The target is TonB from Xanthomonadaceae, an energy transducer that powers nutrient import across the bacterial outer membrane. Its site combines a largely nonpolar patch of β-strands with a proline-rich loop region near the N terminus of the sequence shown.

Target sequence: APAAPGETLAPGDVPVPIPGQTPAPEYPPAAMRSGDQGTVLVRVEVGADGVPTSVEVAQRSGSRDLDRAAVNAVRQWRFQPAQRDGQAVAGAVTVPIDFKMR

The binder is an antibody Fv, whose residues are labelled heavy or light and numbered sequentially along each chain.

Starting design: VH: EVQLVQSGAEVKKPGSSVKVSCKASGGLFAYYTISWVRQAPGQGLEWMGGILLDFDRENYAQKFQGRVTITADESTSTAYMELSSLRSEDTAVYYCARNFWLSLELTSWGQGTLVTVSS VL: NFMLTQPHSVSESPGKTVTISCTRSSGSIGSKYVYWYQQRPGSAPTTVIYRNSKRASGVPDRFSGSIDSSSNSASLTISGLKTEDEADYYCQSGDPELNFLVFGGGTKLTVL

A model of the two together, with the target as the first chain:
Amino acid sequence: APAAPGETLAPGDVPVPIPGQTPAPEYPPAAMRSGDQGTVLVRVEVGADGVPTSVEVAQRSGSRDLDRAAVNAVRQWRFQPAQRDGQAVAGAVTVPIDFKMR
Amino acid sequence: EVQLVQSGAEVKKPGSSVKVSCKASGGLFAYYTISWVRQAPGQGLEWMGGILLDFDRENYAQKFQGRVTITADESTSTAYMELSSLRSEDTAVYYCARNFWLSLELTSWGQGTLVTVSS
Amino acid sequence: NFMLTQPHSVSESPGKTVTISCTRSSGSIGSKYVYWYQQRPGSAPTTVIYRNSKRASGVPDRFSGSIDSSSNSASLTISGLKTEDEADYYCQSGDPELNFLVFGGGTKLTVL
Repeated sequence: APAAPGETLAPGDVPVPIPGQTPAPEYPPAAMRSGDQGTVLVRVEVGADGVPTSVEVAQRSGSRDLDRAAVNAVRQWRFQPAQRDGQAVAGAVTVPIDFKMR
Repeated sequence: EVQLVQSGAEVKKPGSSVKVSCKASGGLFAYYTISWVRQAPGQGLEWMGGILLDFDRENYAQKFQGRVTITADESTSTAYMELSSLRSEDTAVYYCARNFWLSLELTSWGQGTLVTVSS
Repeated sequence: NFMLTQPHSVSESPGKTVTISCTRSSGSIGSKYVYWYQQRPGSAPTTVIYRNSKRASGVPDRFSGSIDSSSNSASLTISGLKTEDEADYYCQSGDPELNFLVFGGGTKLTVL
């Protein structure tokens, strides 16, 4: 669950993506032709093994194609799981996915 | 505890560029946004932009868009801020600072780098 | 983006209470957390209040932070004012998802 107001978040409190194991989304051809751009916020539930167990749009970009592409990409990501007393536990994190032309 | 150590003071001419470095020592660089904040003499703090290397994200305050470039090198745990087309009003102390990417709190600050722009 | 507005200066006598306001120009003050920093001359700022109302480590309990939705503002309150509290104070907010920060203009606190 998200931290209560007043609590500080740091690495280990939530799952964090593993560098090099975060394949970029494919820019959808239809969105590219339409010039769609934006940011998708993707909420990810991550198991203690670092694998996503739920991947959902938390904030839409304004383009359904971009939102879908972001979710599809993040499903492939791997995470360092959240930690409690040095033990891996399930957790959740919201990650931003930017779609920019150029 | 992380220490952010910045490069030394610089004196520049109008129209030139400056590149200030910020090295994180004793701590993690990954998963943190490195922001650059400046403070002209007798003035307030002004956010210039920041970089979150893990997501290839950088963003700049509109005032500096087009003149500032913020980069980072994860292998050396160093961030850089380059400000071009310098003017006398760019005379300021330039701070780097960092926050965990899900937070807004700037928990570590560099010592500041004075950049003086004069003819 | 939004702006945060602080009074330029405030002053008060030792032992009294001072409140520094921080008013948000657009959107709700409560939609994003507010942080407060103290800055002494020649030094980088240090956190005094994080996440609206939590005191940073080592900050005396006479410092407090609050949010007021009706005035769309945050406040830093310092009770039992001491001369060592004389400093510049900045509020700060922003949006971590959109990757930007916003500082208030700063308030010079003079303890007379």

All structures and outcomes here come from computation, not from experiment.

At the start, heavy Phe55 and Trp101 lie against the target strand around Val95 and Pro96, and heavy Arg57 forms a salt bridge with target Asp98. Heavy Tyr31, Tyr32 and Phe100 meet the target loop between Leu9 and Pro17, while light Arg51 hydrogen-bonds to the backbone of target Glu7. Each design is made from the best design so far and compared with it, and its replacements are kept only if it ranks better.

Design 1 combines heavy p.Glu58Asp and p.Trp101Tyr, and it ranks worse. Heavy Glu58 only grazes target Lys100, whereas heavy Trp101, in CDR-H3, covers target Val93, Val95 and Pro96. The smaller tyrosine ring may cover this nonpolar patch less well, but the variant has no reliable pose to confirm it.

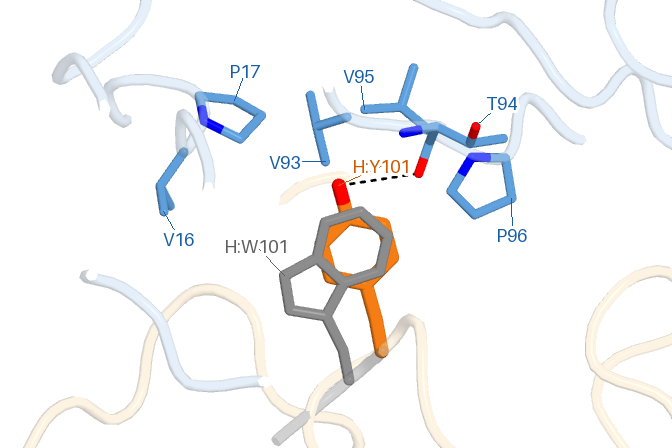
Heavy p.Trp101Tyr beside target Val93, Val95 and Pro96, with the old side chain gray, the new one orange and target residues blue. Here and below, any dashes link polar atoms that lie close in one sampled model; a bond that most other predictions lack is treated as absent in the text.

With heavy p.Arg57Tyr and light p.Arg51Lys, design 2 leaves computed binding about the same. The tyrosine still rests on target Pro96 and Asp98 but cannot form the salt bridge, and the lysine loses the hydrogen bond to target Glu7. New contacts may compensate: heavy Leu102 reaches target Val14, and heavy Glu105 hydrogen-bonds to target Thr8.

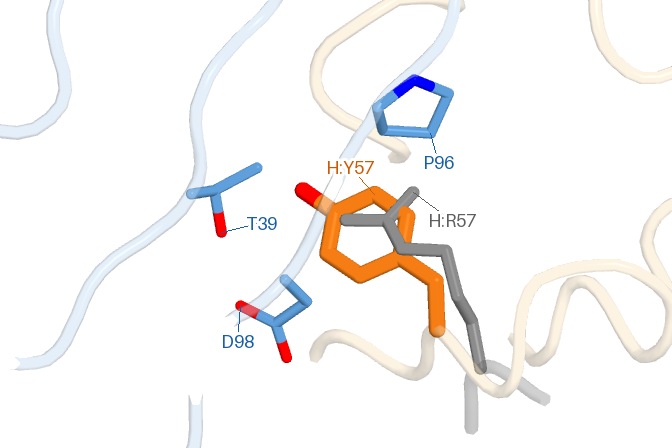
Heavy p.Arg57Tyr with target Thr39, Pro96 and Asp98.

In design 3, heavy p.Trp101Ile joins light p.Arg51Lys and p.Lys54Tyr, and computed binding goes down. No dependable pose emerges. Light Lys54 has no steady contact to lose, and light Lys51 is tolerated in design 2, so suspicion falls on the loss of the broad tryptophan ring from the target strand.

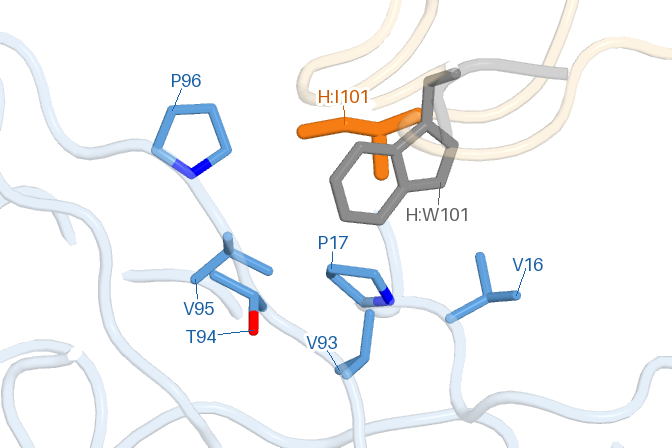
Heavy p.Trp101Ile with target Val16, Pro17 and Val93 to Pro96.

Design 4, carrying heavy p.Phe100Thr and light p.Arg51Ser, is computed to be unfavorable. Heavy Phe100 in CDR-H3 sits among target Leu9, Ala10, Pro11, Val14 and Val16. Threonine offers these residues less nonpolar surface, and serine is probably too short to reach target Glu7 as the arginine does. Either could matter, since the new complex cannot be modelled with confidence.

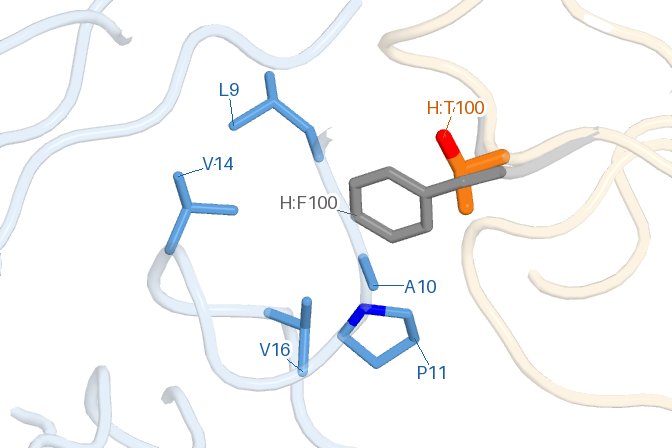
Heavy p.Phe100Thr, laid onto the earlier pose, with target Leu9, Pro11, Val14 and Val16.

Design 5 brings together heavy p.Glu58Asp, heavy p.Phe100Glu and light p.Tyr50Phe, and ranks worse. Of the three original residues, only the phenylalanine makes substantial contact. A carboxylate in its nonpolar surroundings would be costly to strip of water, which is a plausible explanation although the variant's pose is uncertain.

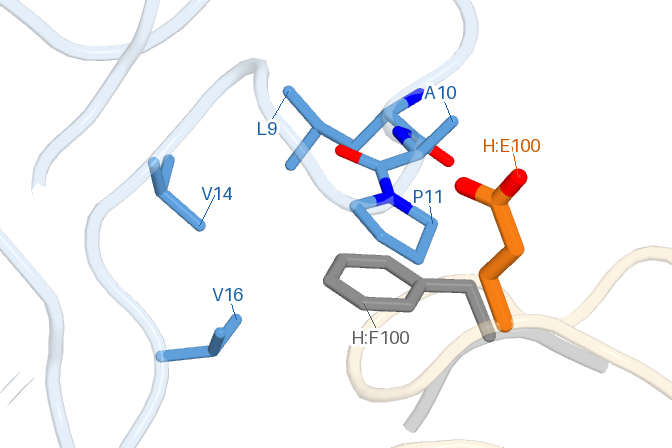
Heavy p.Phe100Glu, laid onto the earlier pose, with target Leu9, Pro11, Val14 and Val16.

Design 6 makes the single replacement heavy p.Asp54Leu, and computed binding goes up sharply. The aspartate, in CDR-H2, has no steady partner, whereas the leucine lies against target Pro17. A proline ring presents a hydrocarbon surface, so exchanging a charge for an aliphatic group probably makes this spot easier to bury. The pose also shifts, bringing heavy Leu28 onto target Pro11 and easing heavy Arg57 out of its packing against target Asp98. This becomes the best design so far.

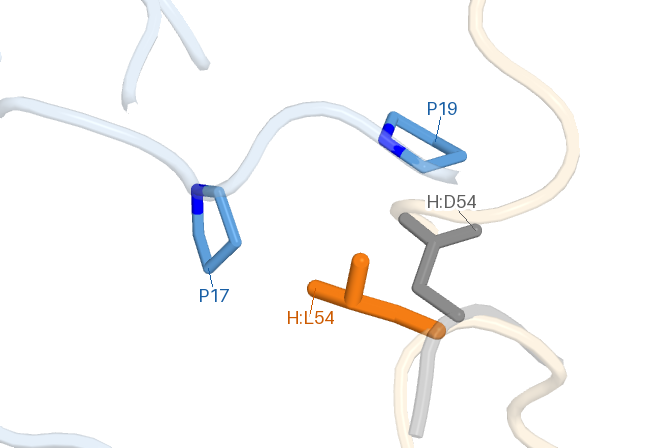
Heavy p.Asp54Leu with target Pro17 and Pro19.

Design 7 adds heavy p.Phe55Leu and p.Leu104Pro, and it ranks better. Heavy Leu55 keeps the phenylalanine's contacts with target Trp77, Val95 and Pro96 but releases Pro17. As the pose shifts, heavy Leu54 reaches target Pro19, and heavy Trp101 trades target Val95 for Val16 and Pro17. Heavy position 104 makes no steady contact before or after, though proline could act by restricting the shape of CDR-H3. The two effects cannot be separated here, and both replacements are carried forward.

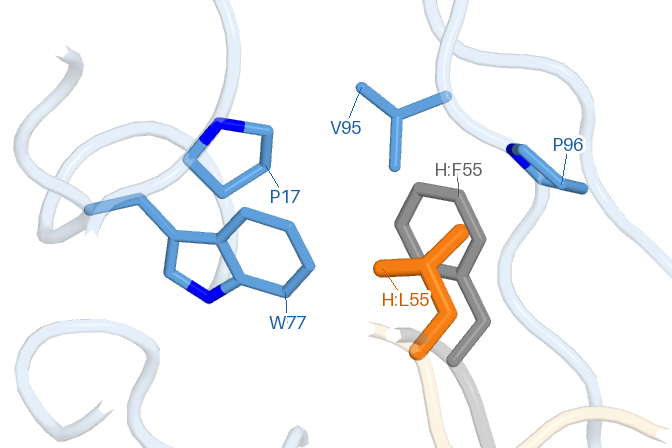
Heavy p.Phe55Leu with target Pro17, Trp77, Val95 and Pro96.

With heavy p.Tyr32Gly, light p.Tyr50Thr and light p.Lys54Phe, design 8 is computed to be unfavorable. Glycine gives up the contact with target Pro11. Light Tyr50, a framework residue, by now touches and hydrogen-bonds to target Glu7, whereas threonine merely brushes target Gly6 and Thr8. Heavy Trp101 also loses a hydrogen bond to the backbone of target Thr94. The gains, including light Phe54 against target Gly6, apparently fail to repay these losses.

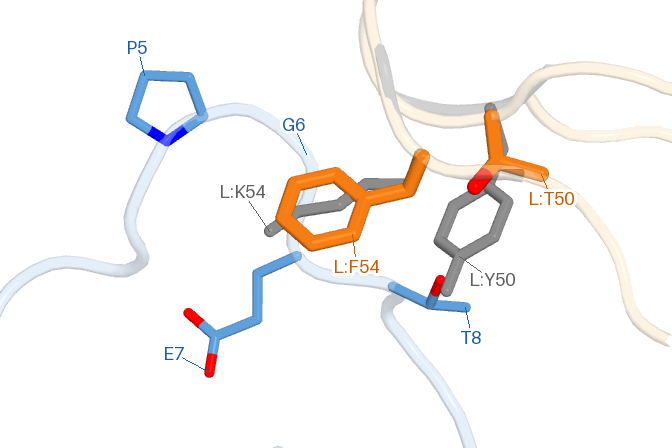
Light p.Tyr50Thr and p.Lys54Phe with target Pro5 to Thr8, the old binder laid onto the new pose.

In design 9, heavy p.Thr33Ser accompanies light p.Ser53Asp and p.Glu97Phe, and computed binding goes down. The first two positions make no steady contact in either form, and light Phe97 in CDR-L3 meets target Leu41 and Thr94 just as the glutamate does. Apart from the lost hydrogen bond between heavy Trp101 and target Thr94, the contacts offer little explanation.

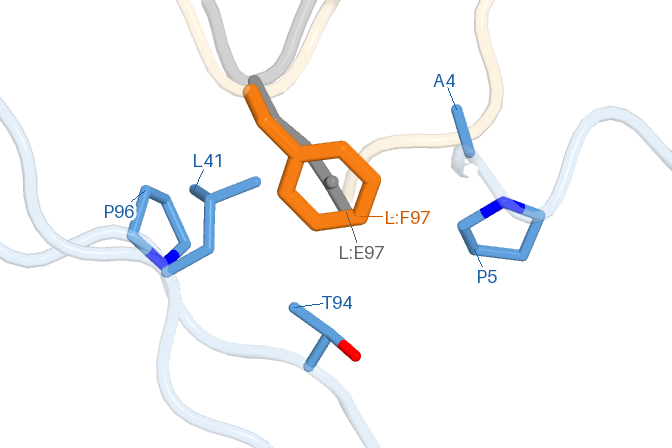
Light p.Glu97Phe with target Leu41, Thr94 and Pro96.

Design 10 carries heavy p.Leu28Pro, heavy p.Glu105Ile and light p.Arg51Tyr, and ranks about the same. The proline leaves target Pro11, and the isoleucine cannot keep the glutamate's hydrogen bond to target Thr8. Light Tyr51 replaces the arginine's hydrogen bond, now to the backbone of target Pro5, with one to the backbone of Thr8, and lies against target Glu7 and Leu9. Gains and losses seem to cancel, and design 7 remains the best design so far.

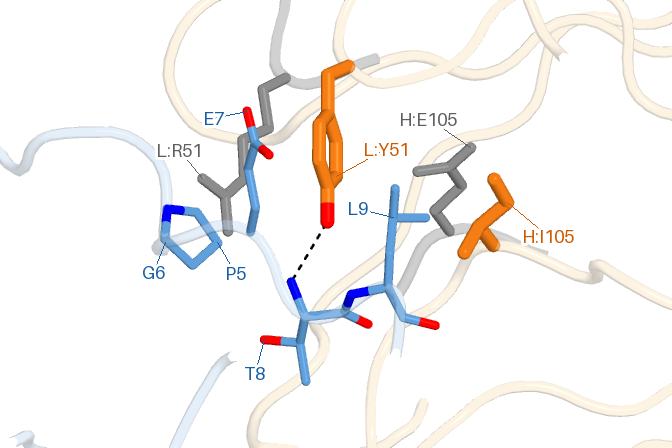
Light p.Arg51Tyr and heavy p.Glu105Ile with target Pro5 to Leu9.

Design 11 pairs heavy p.Leu55Phe with light p.Glu97Tyr, and it ranks far worse. Both replacements enlarge side chains that face the strands, heavy Leu55 at target Val95 and Pro96, and light Glu97 at target Leu41 and Thr94. Phenylalanine occupies heavy position 55 in earlier designs but may no longer fit the shifted interface. Without a trustworthy pose, that remains conjecture.

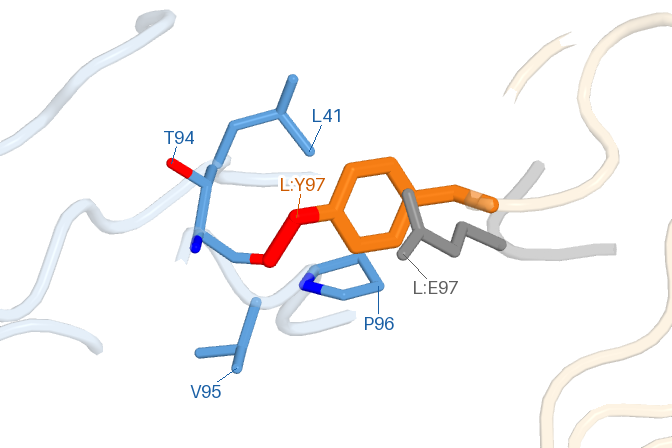
Light p.Glu97Tyr with target Leu41 and Thr94 to Pro96.

With heavy p.Arg57Phe, heavy p.Leu102Phe and light p.Leu98Gly in design 12, computed binding goes down steeply. The first removes the charge that pairs with target Asp98, the second puts more bulk beside target Pro96, and the third deletes a side chain that touches target Leu41 and Gln59. The variant cannot be placed reliably, and any of the three could be responsible.

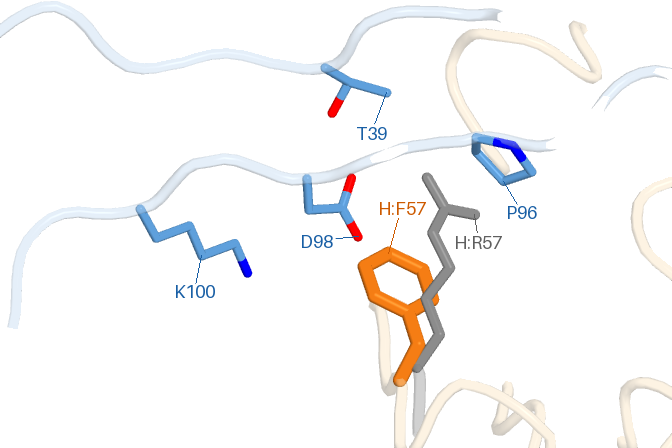
Heavy p.Arg57Phe, laid onto the earlier pose, with target Pro96, Asp98 and Lys100.

Design 13 makes only heavy p.Arg57Lys, which is computed to be strongly unfavorable. The CDR-H2 arginine rests on target Pro96 while pairing with Asp98, and the lysine variant yields no convincing pose. Positive charge alone is evidently not enough. The flat guanidinium group may matter for packing as well as for hydrogen bonding, which would fit the tolerance of tyrosine in the different setting of design 2.

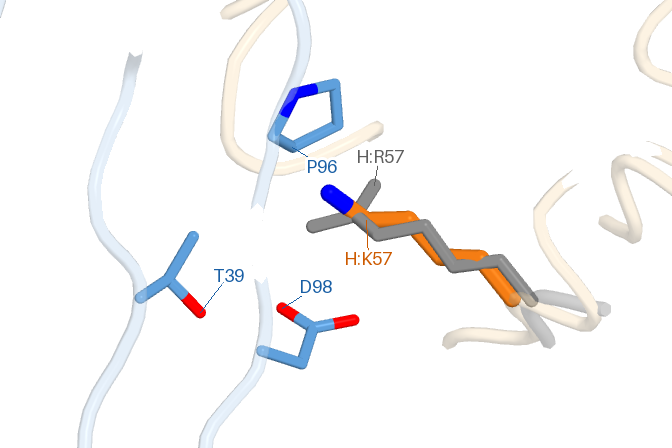
Heavy p.Arg57Lys, laid onto the earlier pose, with target Thr39, Pro96 and Asp98.

Design 14 combines heavy p.Tyr32Phe, p.Arg57Lys and p.Phe100Trp, and ranks far worse. Both original aromatic residues touch target Pro11, but where their successors sit is uncertain. Because the lysine alone produces a large drop, this design says little about the other two replacements.

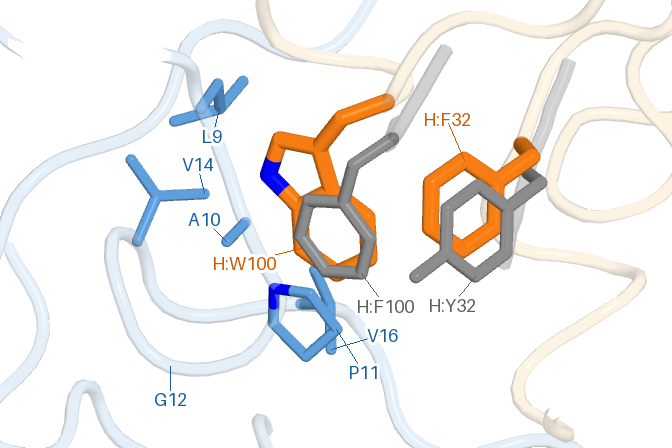
Heavy p.Phe100Trp and p.Tyr32Phe, laid onto the earlier pose, with target Leu9 to Gly12, Val14 and Val16.

Design 15 takes light p.Glu97Tyr by itself, and computed binding is essentially unchanged. The tyrosine keeps target Leu41 and Thr94, adds Pro5 and Pro96, and hydrogen-bonds to the Thr94 backbone. These extra contacts bring no clear benefit, so the replacement is not kept. Its neutrality does suggest that the drop in design 11 comes from heavy Phe55, alone or together with this tyrosine.

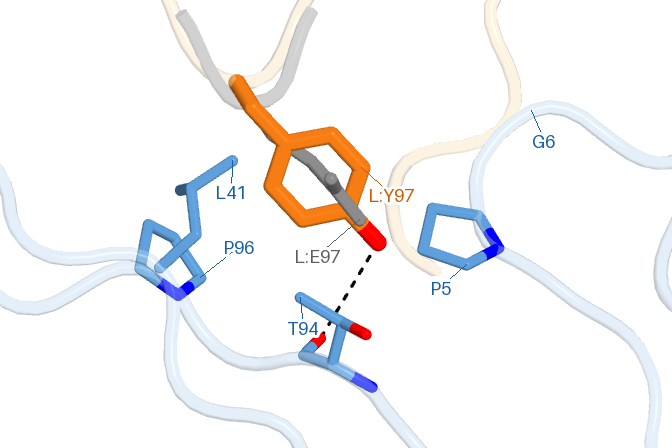
Light p.Glu97Tyr with target Pro5, Leu41, Thr94 and Pro96.

Design 16 joins heavy p.Leu28Thr and p.Phe100Ile with light p.Glu97Tyr, and is computed to be favorable. Heavy Thr28 in CDR-H1 exchanges the leucine's contact with target Pro11 for hydrogen bonds to target Glu7. Heavy Ile100 stays on target Ala10 and Pro11 while giving up Leu9 and Val16, and light Tyr97 again bonds to the backbone of target Thr94. The pose shifts, so that heavy Ala30 meets target Pro19 and heavy Tyr31 engages target Ala1 and Pro2, while heavy Leu55 and Trp101 lose some strand contacts. Since the tyrosine alone is neutral, the gain probably requires one or both heavy replacements. All three are kept.

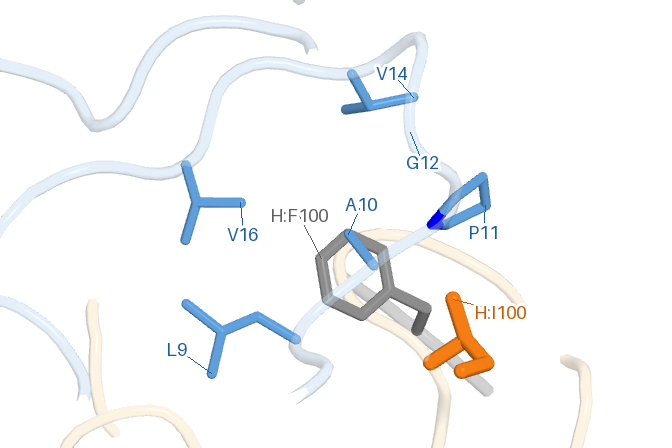
Heavy p.Phe100Ile with target Leu9 to Gly12, Val14 and Val16.

Design 16 is the best overall and ranks far better than the start, with a moderately confident predicted interface. It carries heavy p.Leu28Thr, p.Asp54Leu, p.Phe55Leu, p.Phe100Ile and p.Leu104Pro, together with light p.Glu97Tyr.

Final design: VH: EVQLVQSGAEVKKPGSSVKVSCKASGGTFAYYTISWVRQAPGQGLEWMGGILLLLDRENYAQKFQGRVTITADESTSTAYMELSSLRSEDTAVYYCARNIWLSPELTSWGQGTLVTVSS VL: NFMLTQPHSVSESPGKTVTISCTRSSGSIGSKYVYWYQQRPGSAPTTVIYRNSKRASGVPDRFSGSIDSSSNSASLTISGLKTEDEADYYCQSGDPYLNFLVFGGGTKLTVL

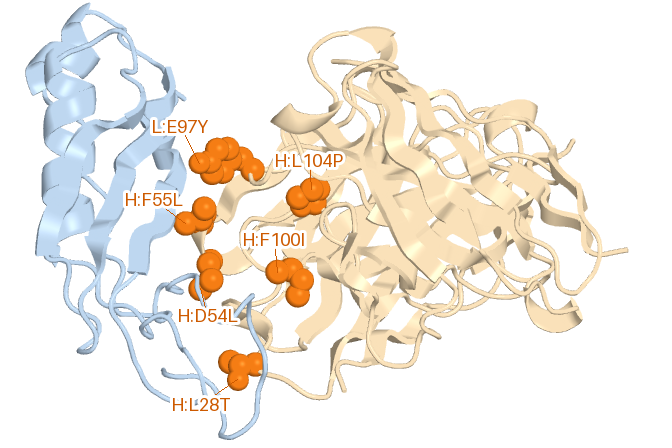
The whole final complex, with the target pale blue, the binder pale orange and the side chains that differ from the start as orange spheres.

Against this target, the predictions favor nonpolar side chains laid over its prolines and valines. The clearest case is leucine instead of aspartate at heavy 54, facing target Pro17 and Pro19. Around it they favor leucine at heavy 55 against target Trp77 and Pro96, tryptophan at heavy 101 spanning loop and strand, and a hydrophobic residue such as isoleucine or phenylalanine at heavy 100 against target Ala10 and Pro11.

Among the polar contacts, arginine at heavy 57, paired with target Asp98, has the strongest support. Heavy Thr28 and Tyr31 hydrogen-bond to the target's N-terminal segment, and light Tyr97 to its strand backbone, although none is shown to help on its own.

The predictions argue most directly against lysine at heavy 57, and also against restoring phenylalanine at heavy 55 in the later designs. More tentatively, because these replacements come with others, they disfavor a smaller residue at heavy 101, a polar or charged one at heavy 100, and removing the rings of heavy Tyr32 and light Tyr50.